Mutations in a minibinder against Clostridium UPF0102 protein CP373A1_07090

The binder covered the N-terminal helix of the Clostridium UPF0102 protein CP373A1_07090 and the strands and loops beside it, a surface of aliphatic and aromatic side chains bordered by polar ones. The 91-residue minibinder met this surface with its first and third helices. All structures and binding outcomes here were predicted computationally, and none was measured.

Target sequence: MKNMKKLLGNHGEDIAANYYLNNGYTILDRNFLIKKGEMDLIVKKNDVIVFVEVKSRSNNSFGTPCESVTFSKQKNIKYLSKYYLTIHNLYNYYVRYDVAEIYFNYYDNSYKLNIISDAFR

Starting binder sequence: HRPGMTKEEQQAELKADLAVFLRILVGFTQKQMRKAAGGDPANLARLKEIRAEIDAVIKEFNAGGDLDEIEEKVEKLAEQAMAVRAKIRAE

Predicted structure:
């Protein structure tokens, strides 16, 4: 289900992006891709730049627990964030790392959004 | 899949996932159709074809069609829709 998982992730990223826009953030970038990896969403408000990892799931019919961002993934996100700030000359900003979790519910066509601000350092 | 899951339980999970994926695929394709409007008409025409194929798959799904065959069709349609998005973005 490779392509369906990509579409699920894309839809979740749209939801997350709209959340930050509605909360006064500006979208700096989406799906920032380099050879080492991809950042899902990069937003800014005032003197804070937030790097957002988006996790989307279909309805949890098997009861699988929500997994936290692994240490390996956290390390990669920090690498990508430093690279992004450097190439865009974004100095003198505080950096924050958020996780946006989206759980889609097929019973009522709804979703639940859970934003974990400052999820790791 | 979790250990000990029967084939029937795997099919039920697949059915639940496909219901979500079909809705997302429709919404994604419709969004790309709005983005394609006013651009290269070939992109919009291709998206209309994809949309019609999605509708046919939805009918098969609602009629109790073979879930493994439906999964293959949804995977292909998702790939095709994303390929048109890539063309729109490159323009």
């Amino acid at each position: 289900m490779k392509n369906m998982k990509k579409l699920l992730g894309n839809h979740g990223e749209d939801i997350a992006a709209n959340y930050y826009l509605n909360n006064g953030y500006t979208i700096l970038d989406r799906n920032f891709l380099i050879k080492k990896g991809e950042m899902d969403l990069i937003v800014k408000k005032n003197d804070v730049i937030v790097f957002v990892e988006v996790k989307s799931r279909s309805n949890n019919s098997f009861g699988t627990p929500c997994e936290s961002v692994t240490f390996s993934k956290q390390k990669n996100i920090k690498y990508l964030s430093k690279y992004y700030l450097t190439i865009h000359n974004l100095y003198n900003y505080y950096v924050r790392y958020d996780v946006a979790e989206i759980y889609f519910n097929y019973y009522d066509n709804s979703y639940k959004l859970n934003i974990i601000s400052d999820a790791f350092r | 899949h979790r250990p000990g899951m029967t084939k029937e339980e795997q099919q039920a999970e697949l059915k639940a996932d496909l219901a979500v994926f079909l809705r997302i695929l429709v919404g994604f394709t419709q969004k790309q159709m709005r983005k394609a409007a006013g651009g290269d008409p070939a992109n919009l025409a291709r998206l209309k074809e994809i949309r019609a194929e999605i509708d046919a798959v939805i009918k098969e799904f609602n009629a109790g069609g073979d879930l493994d065959e439906i999964e293959e069709k949804v995977e292909k349609l998702a790939e095709q829709a994303m390929a048109v998005r890539a063309k729109i973005r490159a323009e």

Each design added mutations to the incumbent, the best binder up to that point, beginning with the starting sequence.

1. The mutations were F to D at position 28 in helix 1, and A to F at 78 and M to Q at 82 in helix 3. All three original residues touched target L7, and between them also N3, K6 and N10. Predicted binding was much weaker, and no reliable pose emerged. Two polar substitutions and an added ring probably disrupted the packing around target L7.

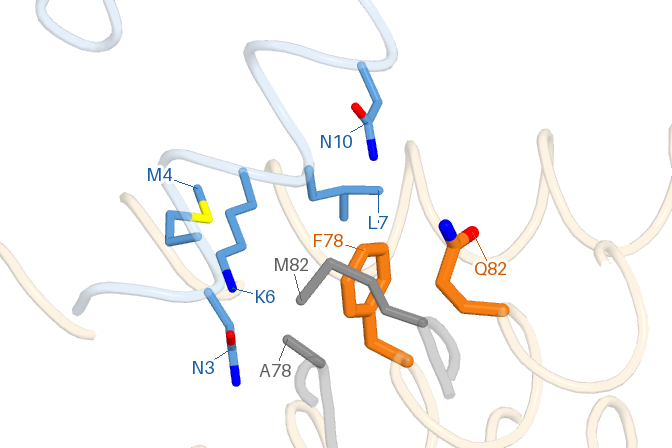
A to F at 78 and M to Q at 82 near target N3, K6 and L7, with old side chains gray, new ones orange and target residues blue. Each close-up shows one of several predicted models, with close polar atoms joined by dashes; the text follows the consensus of the predictions, so the two can differ.

2. This design combined F to A at position 28, E to R at 75 and A to R at 78. Binder F28 and A78 lay against target L7, while E75, in helix 3, hydrogen-bonded to the backbone of target K2, N3 and M4. It scored far below the incumbent and could not be placed with confidence. The exposed amides at the start of a helix suit a carboxylate, so arginine was probably a poor match.

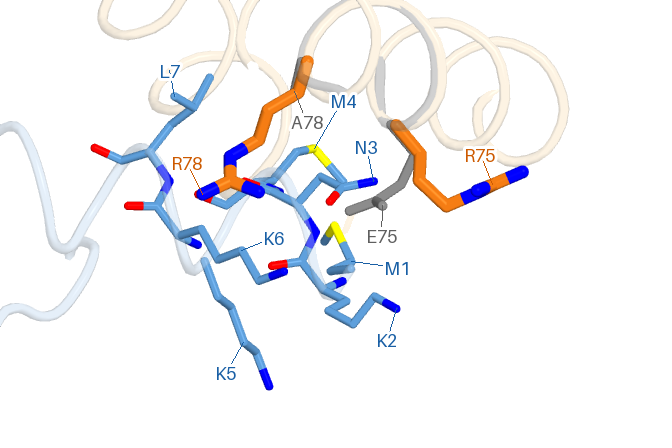
E to R at 75 and A to R at 78, overlaid on the earlier pose, near target M1 through L7.

3. F to L at position 21 in helix 1 accompanied E to W at 71 and M to D at 82 in helix 3. Binder F21 had touched target M1, M4 and L8, E71 target M1, and M82 target N3, K6 and L7. The set was predicted to be very harmful. The binding geometry became uncertain, although placing a charge against target L7 was a plausible cost.

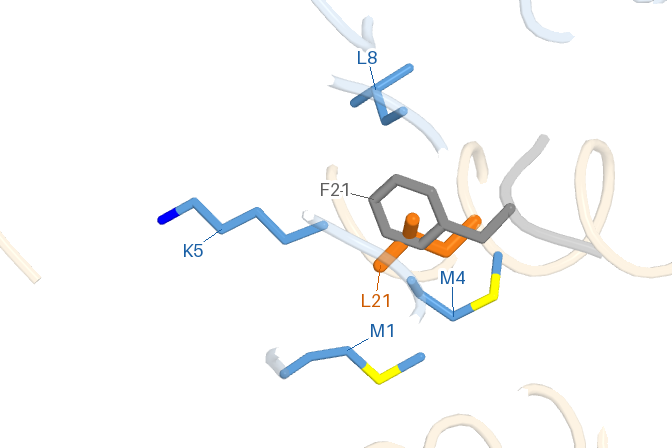
F to L at 21, with target M1, M4, K5 and L8.

4. Helix 1 received V to A at position 20, F to A at 21 and I to L at 24. Binder V20 had contacted target Y106, F21 target M1, M4 and L8, and I24 target L7, L8 and H11. Predicted binding was stronger, and this design became the incumbent. The binder shifted, bringing all three new residues against target F62, with L24 also reaching target M4 and F104. The smaller side chains may have let the helix settle against these aromatic rings.

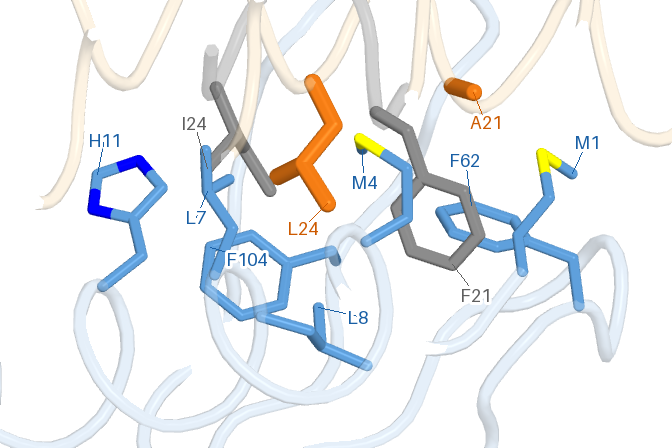
I to L at 24 and F to A at 21, with target M4, L8, F62 and F104.

5. The next mutations were R to K at position 23 in helix 1, K to R at 59 in helix 2 and R to H at 85 in helix 3. Binder R23 had engaged target Y106 and Y107, K59 had no stable contact, and R85 formed salt bridges with target E13 and D14. The design scored below the incumbent. Binder K23 only grazed target N109 and H85 retained just target N10, suggesting that lost polar bonds went uncompensated.

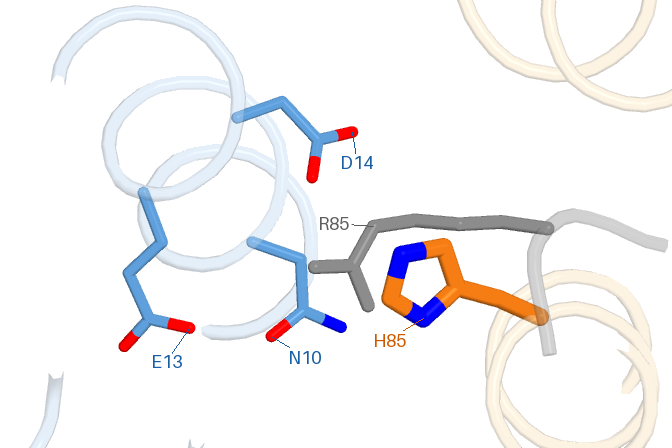
R to H at 85, with target N10, E13 and D14.

6. L to Y at position 18 and Q to E at 32, in helix 1, joined A to E at 42 in helix 2. Binder L18 had touched target M1, Q32 hydrogen-bonded to target D14, and A42 had no lasting partner. Predicted binding was about the same, and the incumbent stayed. Binder Y18 still met target M1. E32 brought a like charge near target D14, perhaps offset by new salt bridges from binder K31 and R89.

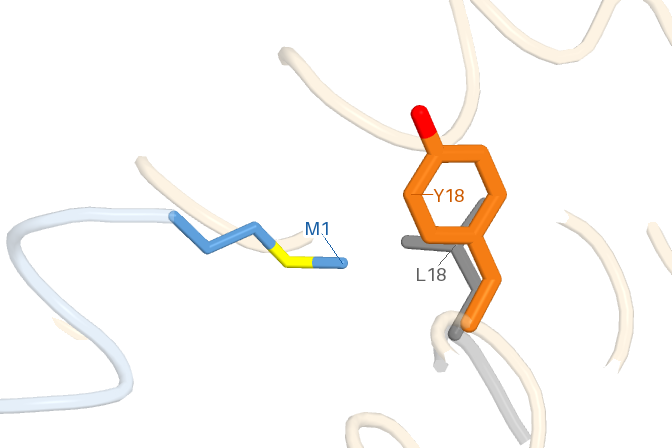
L to Y at 18, with target M1.

7. This design carried A to Y at position 19 in helix 1, A to K at 37 in a loop and R to M at 85. Only R85 had held steady contacts, with target N10, E13 and D14. The mutations were predicted to weaken binding. Binder Y19 reached target Y107, but M85 kept only target N10, and a nonpolar side chain probably could not make up for the lost salt bridges.

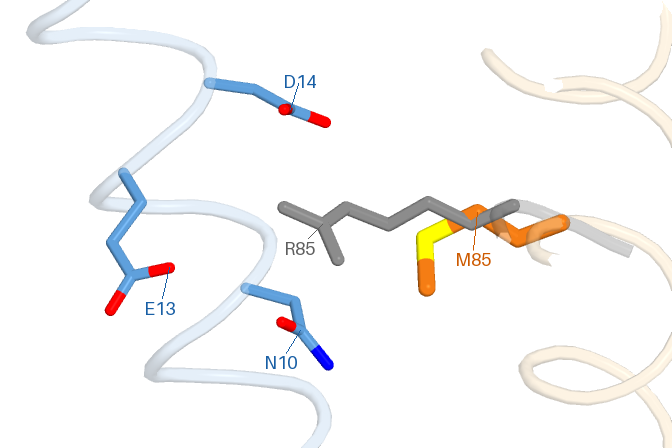
R to M at 85, with target N10, E13 and D14.

8. Q to E at position 32 was combined with A to L at 81 and R to H at 85. Binder Q32 and R85 had both bonded to target D14, while A81, in helix 3, brushed target L7. The design scored above the incumbent and replaced it. Binder L81 rested on target L7, E32 met target H11, and H85 hydrogen-bonded to target D14, a bond absent in design 5. Fuller packing on L7 was a plausible contributor, though no design isolated it.

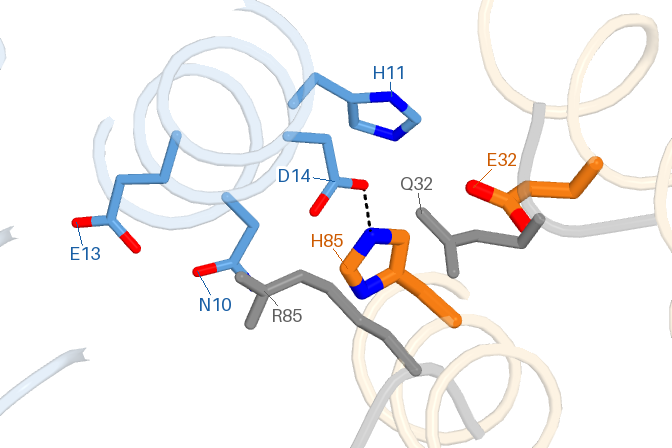
R to H at 85 and Q to E at 32, with target N10, H11, E13 and D14.

9. The mutations were R to K at position 23 and K to I at 31 in helix 1, and V to I at 74 in helix 3. Binder R23 had contacted target Y106 and Y107, K31 had no steady partner, and V74 touched target M4. Together they were predicted to strengthen binding, and all were carried forward. Binder K23 kept target Y106, I31 grazed target H11, and I74 stayed on target M4. The contacts did not clearly explain the gain.

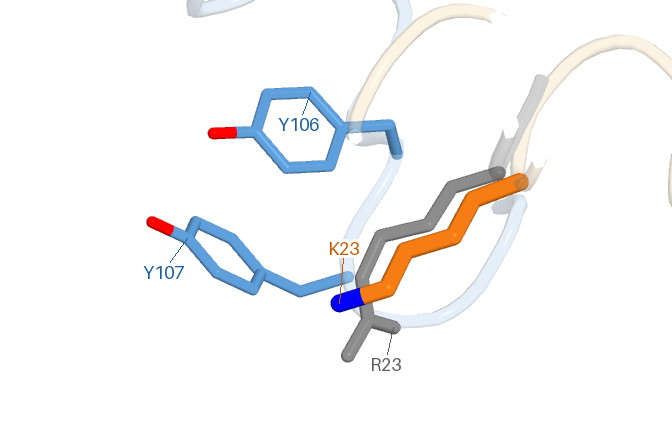
R to K at 23, with target Y106 and Y107.

10. L to V at position 25 in helix 1 came with F to Y at 28 and M to L at 82. Binder L25 had touched target M4, F28 target L7, L8, H11 and F104, and M82 target N3, K6 and L7. Predicted binding was far weaker. Binder V25 and L82 kept the same partners, but Y28 left target L8, H11 and F104 and hydrogen-bonded to target N10. Its hydroxyl may have been unsuited to that largely nonpolar site.

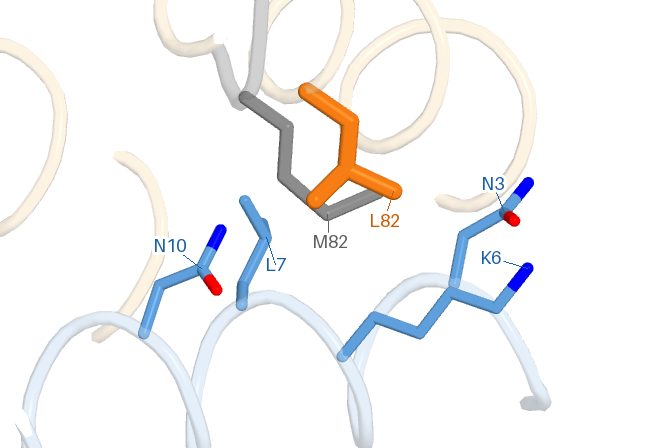
M to L at 82, with target N3, K6, L7 and N10.

11. Helix 1 took A to I at position 20, I to H at 31 and K to R at 35. Binder A20 had sat against target N60 and Y106, I31 skimmed target H11, and K35 paired with target D14. The combination was predicted to be harmful. Those partners remained, but binder D17 lost its hydrogen bond to target N60, possibly because the branched I20 crowded that loop.

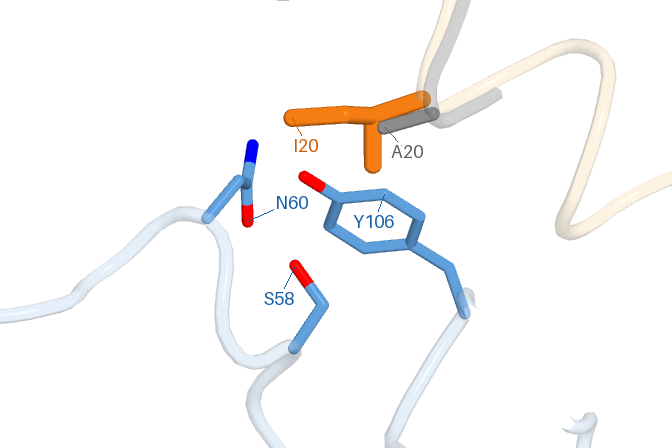
A to I at 20, with target S58, N60 and Y106.

12. This design introduced E to Y at position 13 in helix 1, A to W at 20 and M to T at 82. Binder E13 had brushed target S61, A20 touched target N60 and Y106, and M82 covered target N3, K6 and L7. It scored far below the incumbent. Binder W20 met target S58 and Y106, Y13 had no stable contact, and T82 made only glancing ones. Binder D17 and A21 lost target N60 and F62, respectively, consistent with excess bulk at position 20.

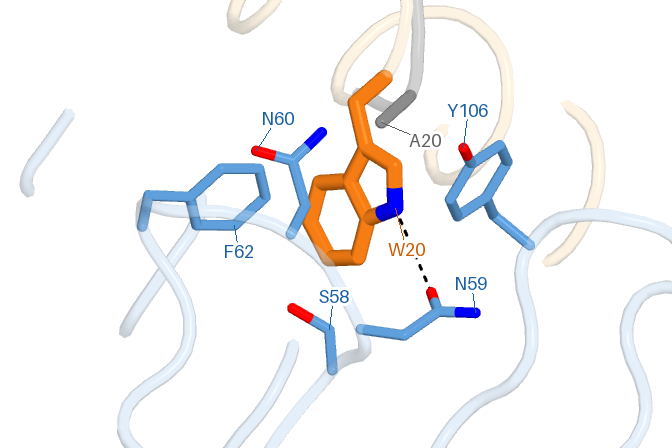
A to W at 20, with target S58, N60, F62 and Y106.

13. F to V at position 28 accompanied A to G at 78 and E to L at 79 in helix 3. Binder F28 had lain among target L7, L8, H11 and F104, A78 against target N3 and M4, and E79 lightly on target N3. The mutations were predicted to weaken binding greatly. Binder V28 fell short of target L8 and F104, while G78 and L79 made marginal contact. The two smaller residues probably left gaps.

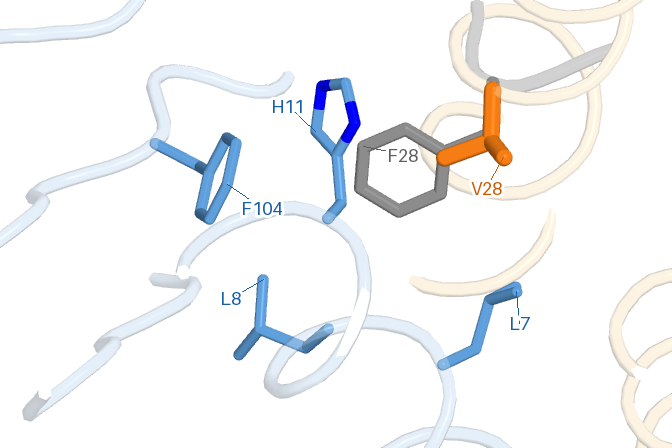
F to V at 28, with target L7, L8, H11 and F104.

14. The mutations were D to P at position 17, K to F at 23 and E to D at 75. Binder D17 had bonded to target N60, K23 touched target Y106, and E75 capped the target helix at K2, N3 and M4. Predicted binding was weaker. Binder F23 kept target Y106, but P17 lost the bond to target N60 and D75 the bond to target K2. Proline may have strained helix 1, and aspartate was probably too short for the full cap.

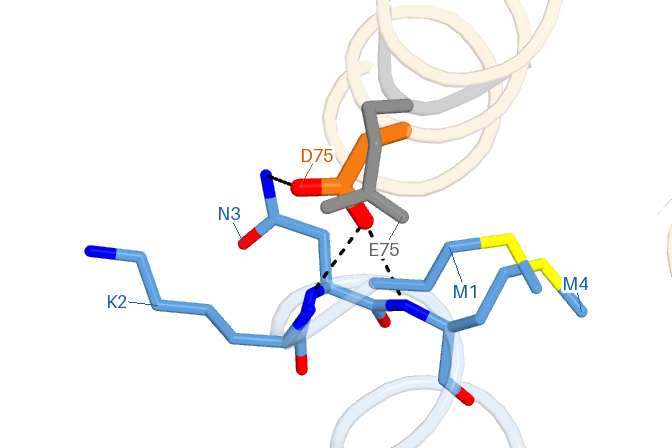
E to D at 75, with target M1, K2, N3 and M4.

15. E to Q at position 32 joined E to D at 79 and R to Q at 89, near the end of helix 3. Binder E32 had bonded to target H11, E79 grazed target N3, and R89 contacted target R30 and N31. The design scored below the incumbent. Binder Q32 hydrogen-bonded to target D14 and Q89 to target R30 and N31, removing two like-charge pairings. Contacts lost elsewhere, with target N60, F62 and Y106, may have outweighed this relief.

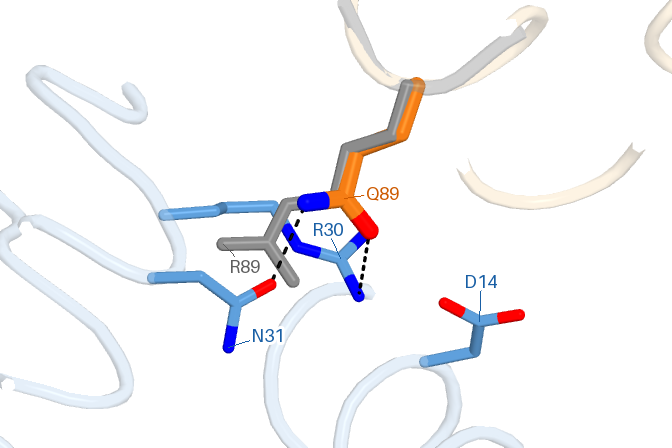
R to Q at 89, with the old binder overlaid on the new pose, near target D14, R30 and N31.

16. Helix 1 received Q to K at position 10 and K to R at both 23 and 35. Binder Q10 had no regular partner, K23 touched target Y106, and K35 formed a salt bridge with target D14. The mutations were predicted to be harmless but brought no clear gain and were not kept. Both arginines preserved the lysines' contacts, suggesting that either long, basic side chain would serve.

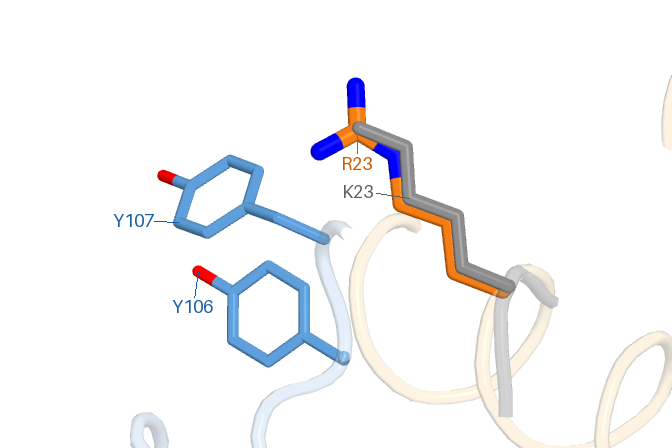
K to R at 23, with target Y106 and Y107.

17. This design combined L to I at position 24, I to K at 31 and H to R at 85. Binder L24 had touched target M4, F62 and Y106, I31 brushed target H11, and H85 bonded to target D14. Predicted binding was much weaker. Binder K31 met target H11 and R85 paired with target D14, though close to the like-charged target R30. Binder I24 lost target F62 and F28 lost target F104, so branching near the backbone may have disturbed the aromatic packing.

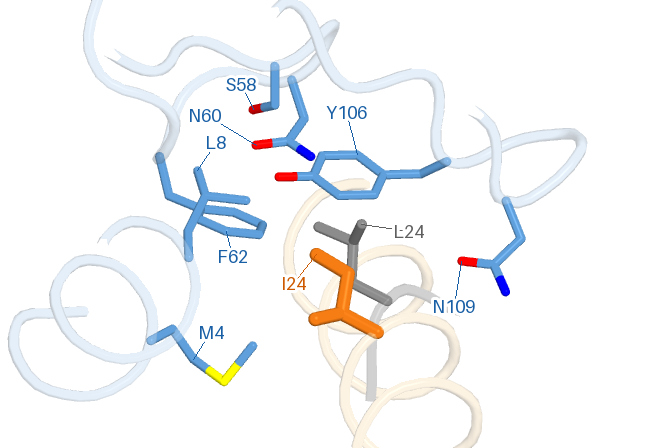
L to I at 24, with target M4, L8, F62 and Y106.

18. L to N at position 24 came with E to K at 71 and R to I at 89. Binder L24 had contacted target M4, F62 and Y106, E71 target M1, and R89 target R30 and N31. The set was predicted to be very harmful. Binder K71 stayed on target M1, but N24 lost target F62, I89 had no stable contact, and E75 lost its bond to target M4. A polar amide was probably a poor fit for the hydrophobic center.

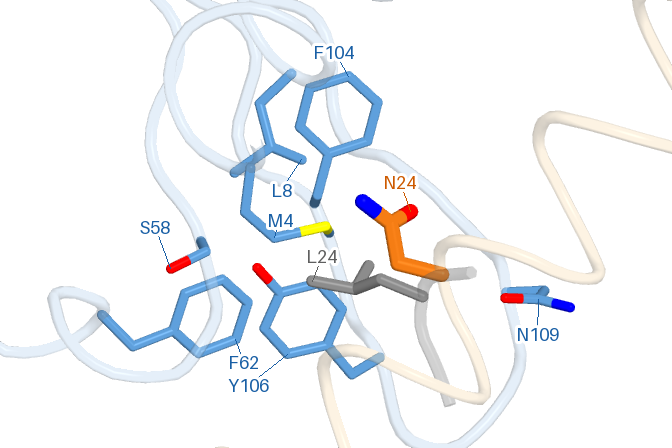
L to N at 24, with target M4, F62, F104 and Y106.

Design 9 was the best overall, with a confidently modelled interface and predicted binding far stronger than that of the starting binder. It carried A20, A21 and L24 from design 4, E32, L81 and H85 from design 8, and its own K23, I31 and I74.

Final binder sequence: HRPGMTKEEQQAELKADLAAALKLLVGFTQIEMRKAAGGDPANLARLKEIRAEIDAVIKEFNAGGDLDEIEEKIEKLAEQLMAVHAKIRAE

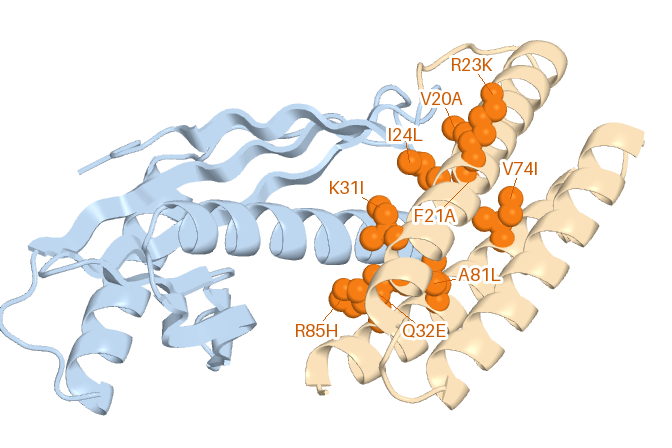
The final complex, with the target pale blue, the binder pale orange and side chains that differ from the start as orange spheres.

Because mutations came in groups, preferences at single positions remained inferences. The predictions favored a hydrophobic center, with binder L24 against target M4, F62 and Y106, and binder F28 against target L7, L8, H11 and F104. They favored alanine at positions 20 and 21, beside target N60 and F62, and nonpolar binder I74, A78, L81 and M82 along the target helix. At the edges, they favored glutamate at 75 to cap that helix, aspartate at 17 to bond to target N60, and a basic residue at 35 and a hydrogen-bonding one at 85 facing target D14. Position 23 accepted lysine or arginine. The predictions disfavored designs that enlarged position 20, replaced L24, F28 or M82 even with similar residues, or shortened E75 or reversed its charge.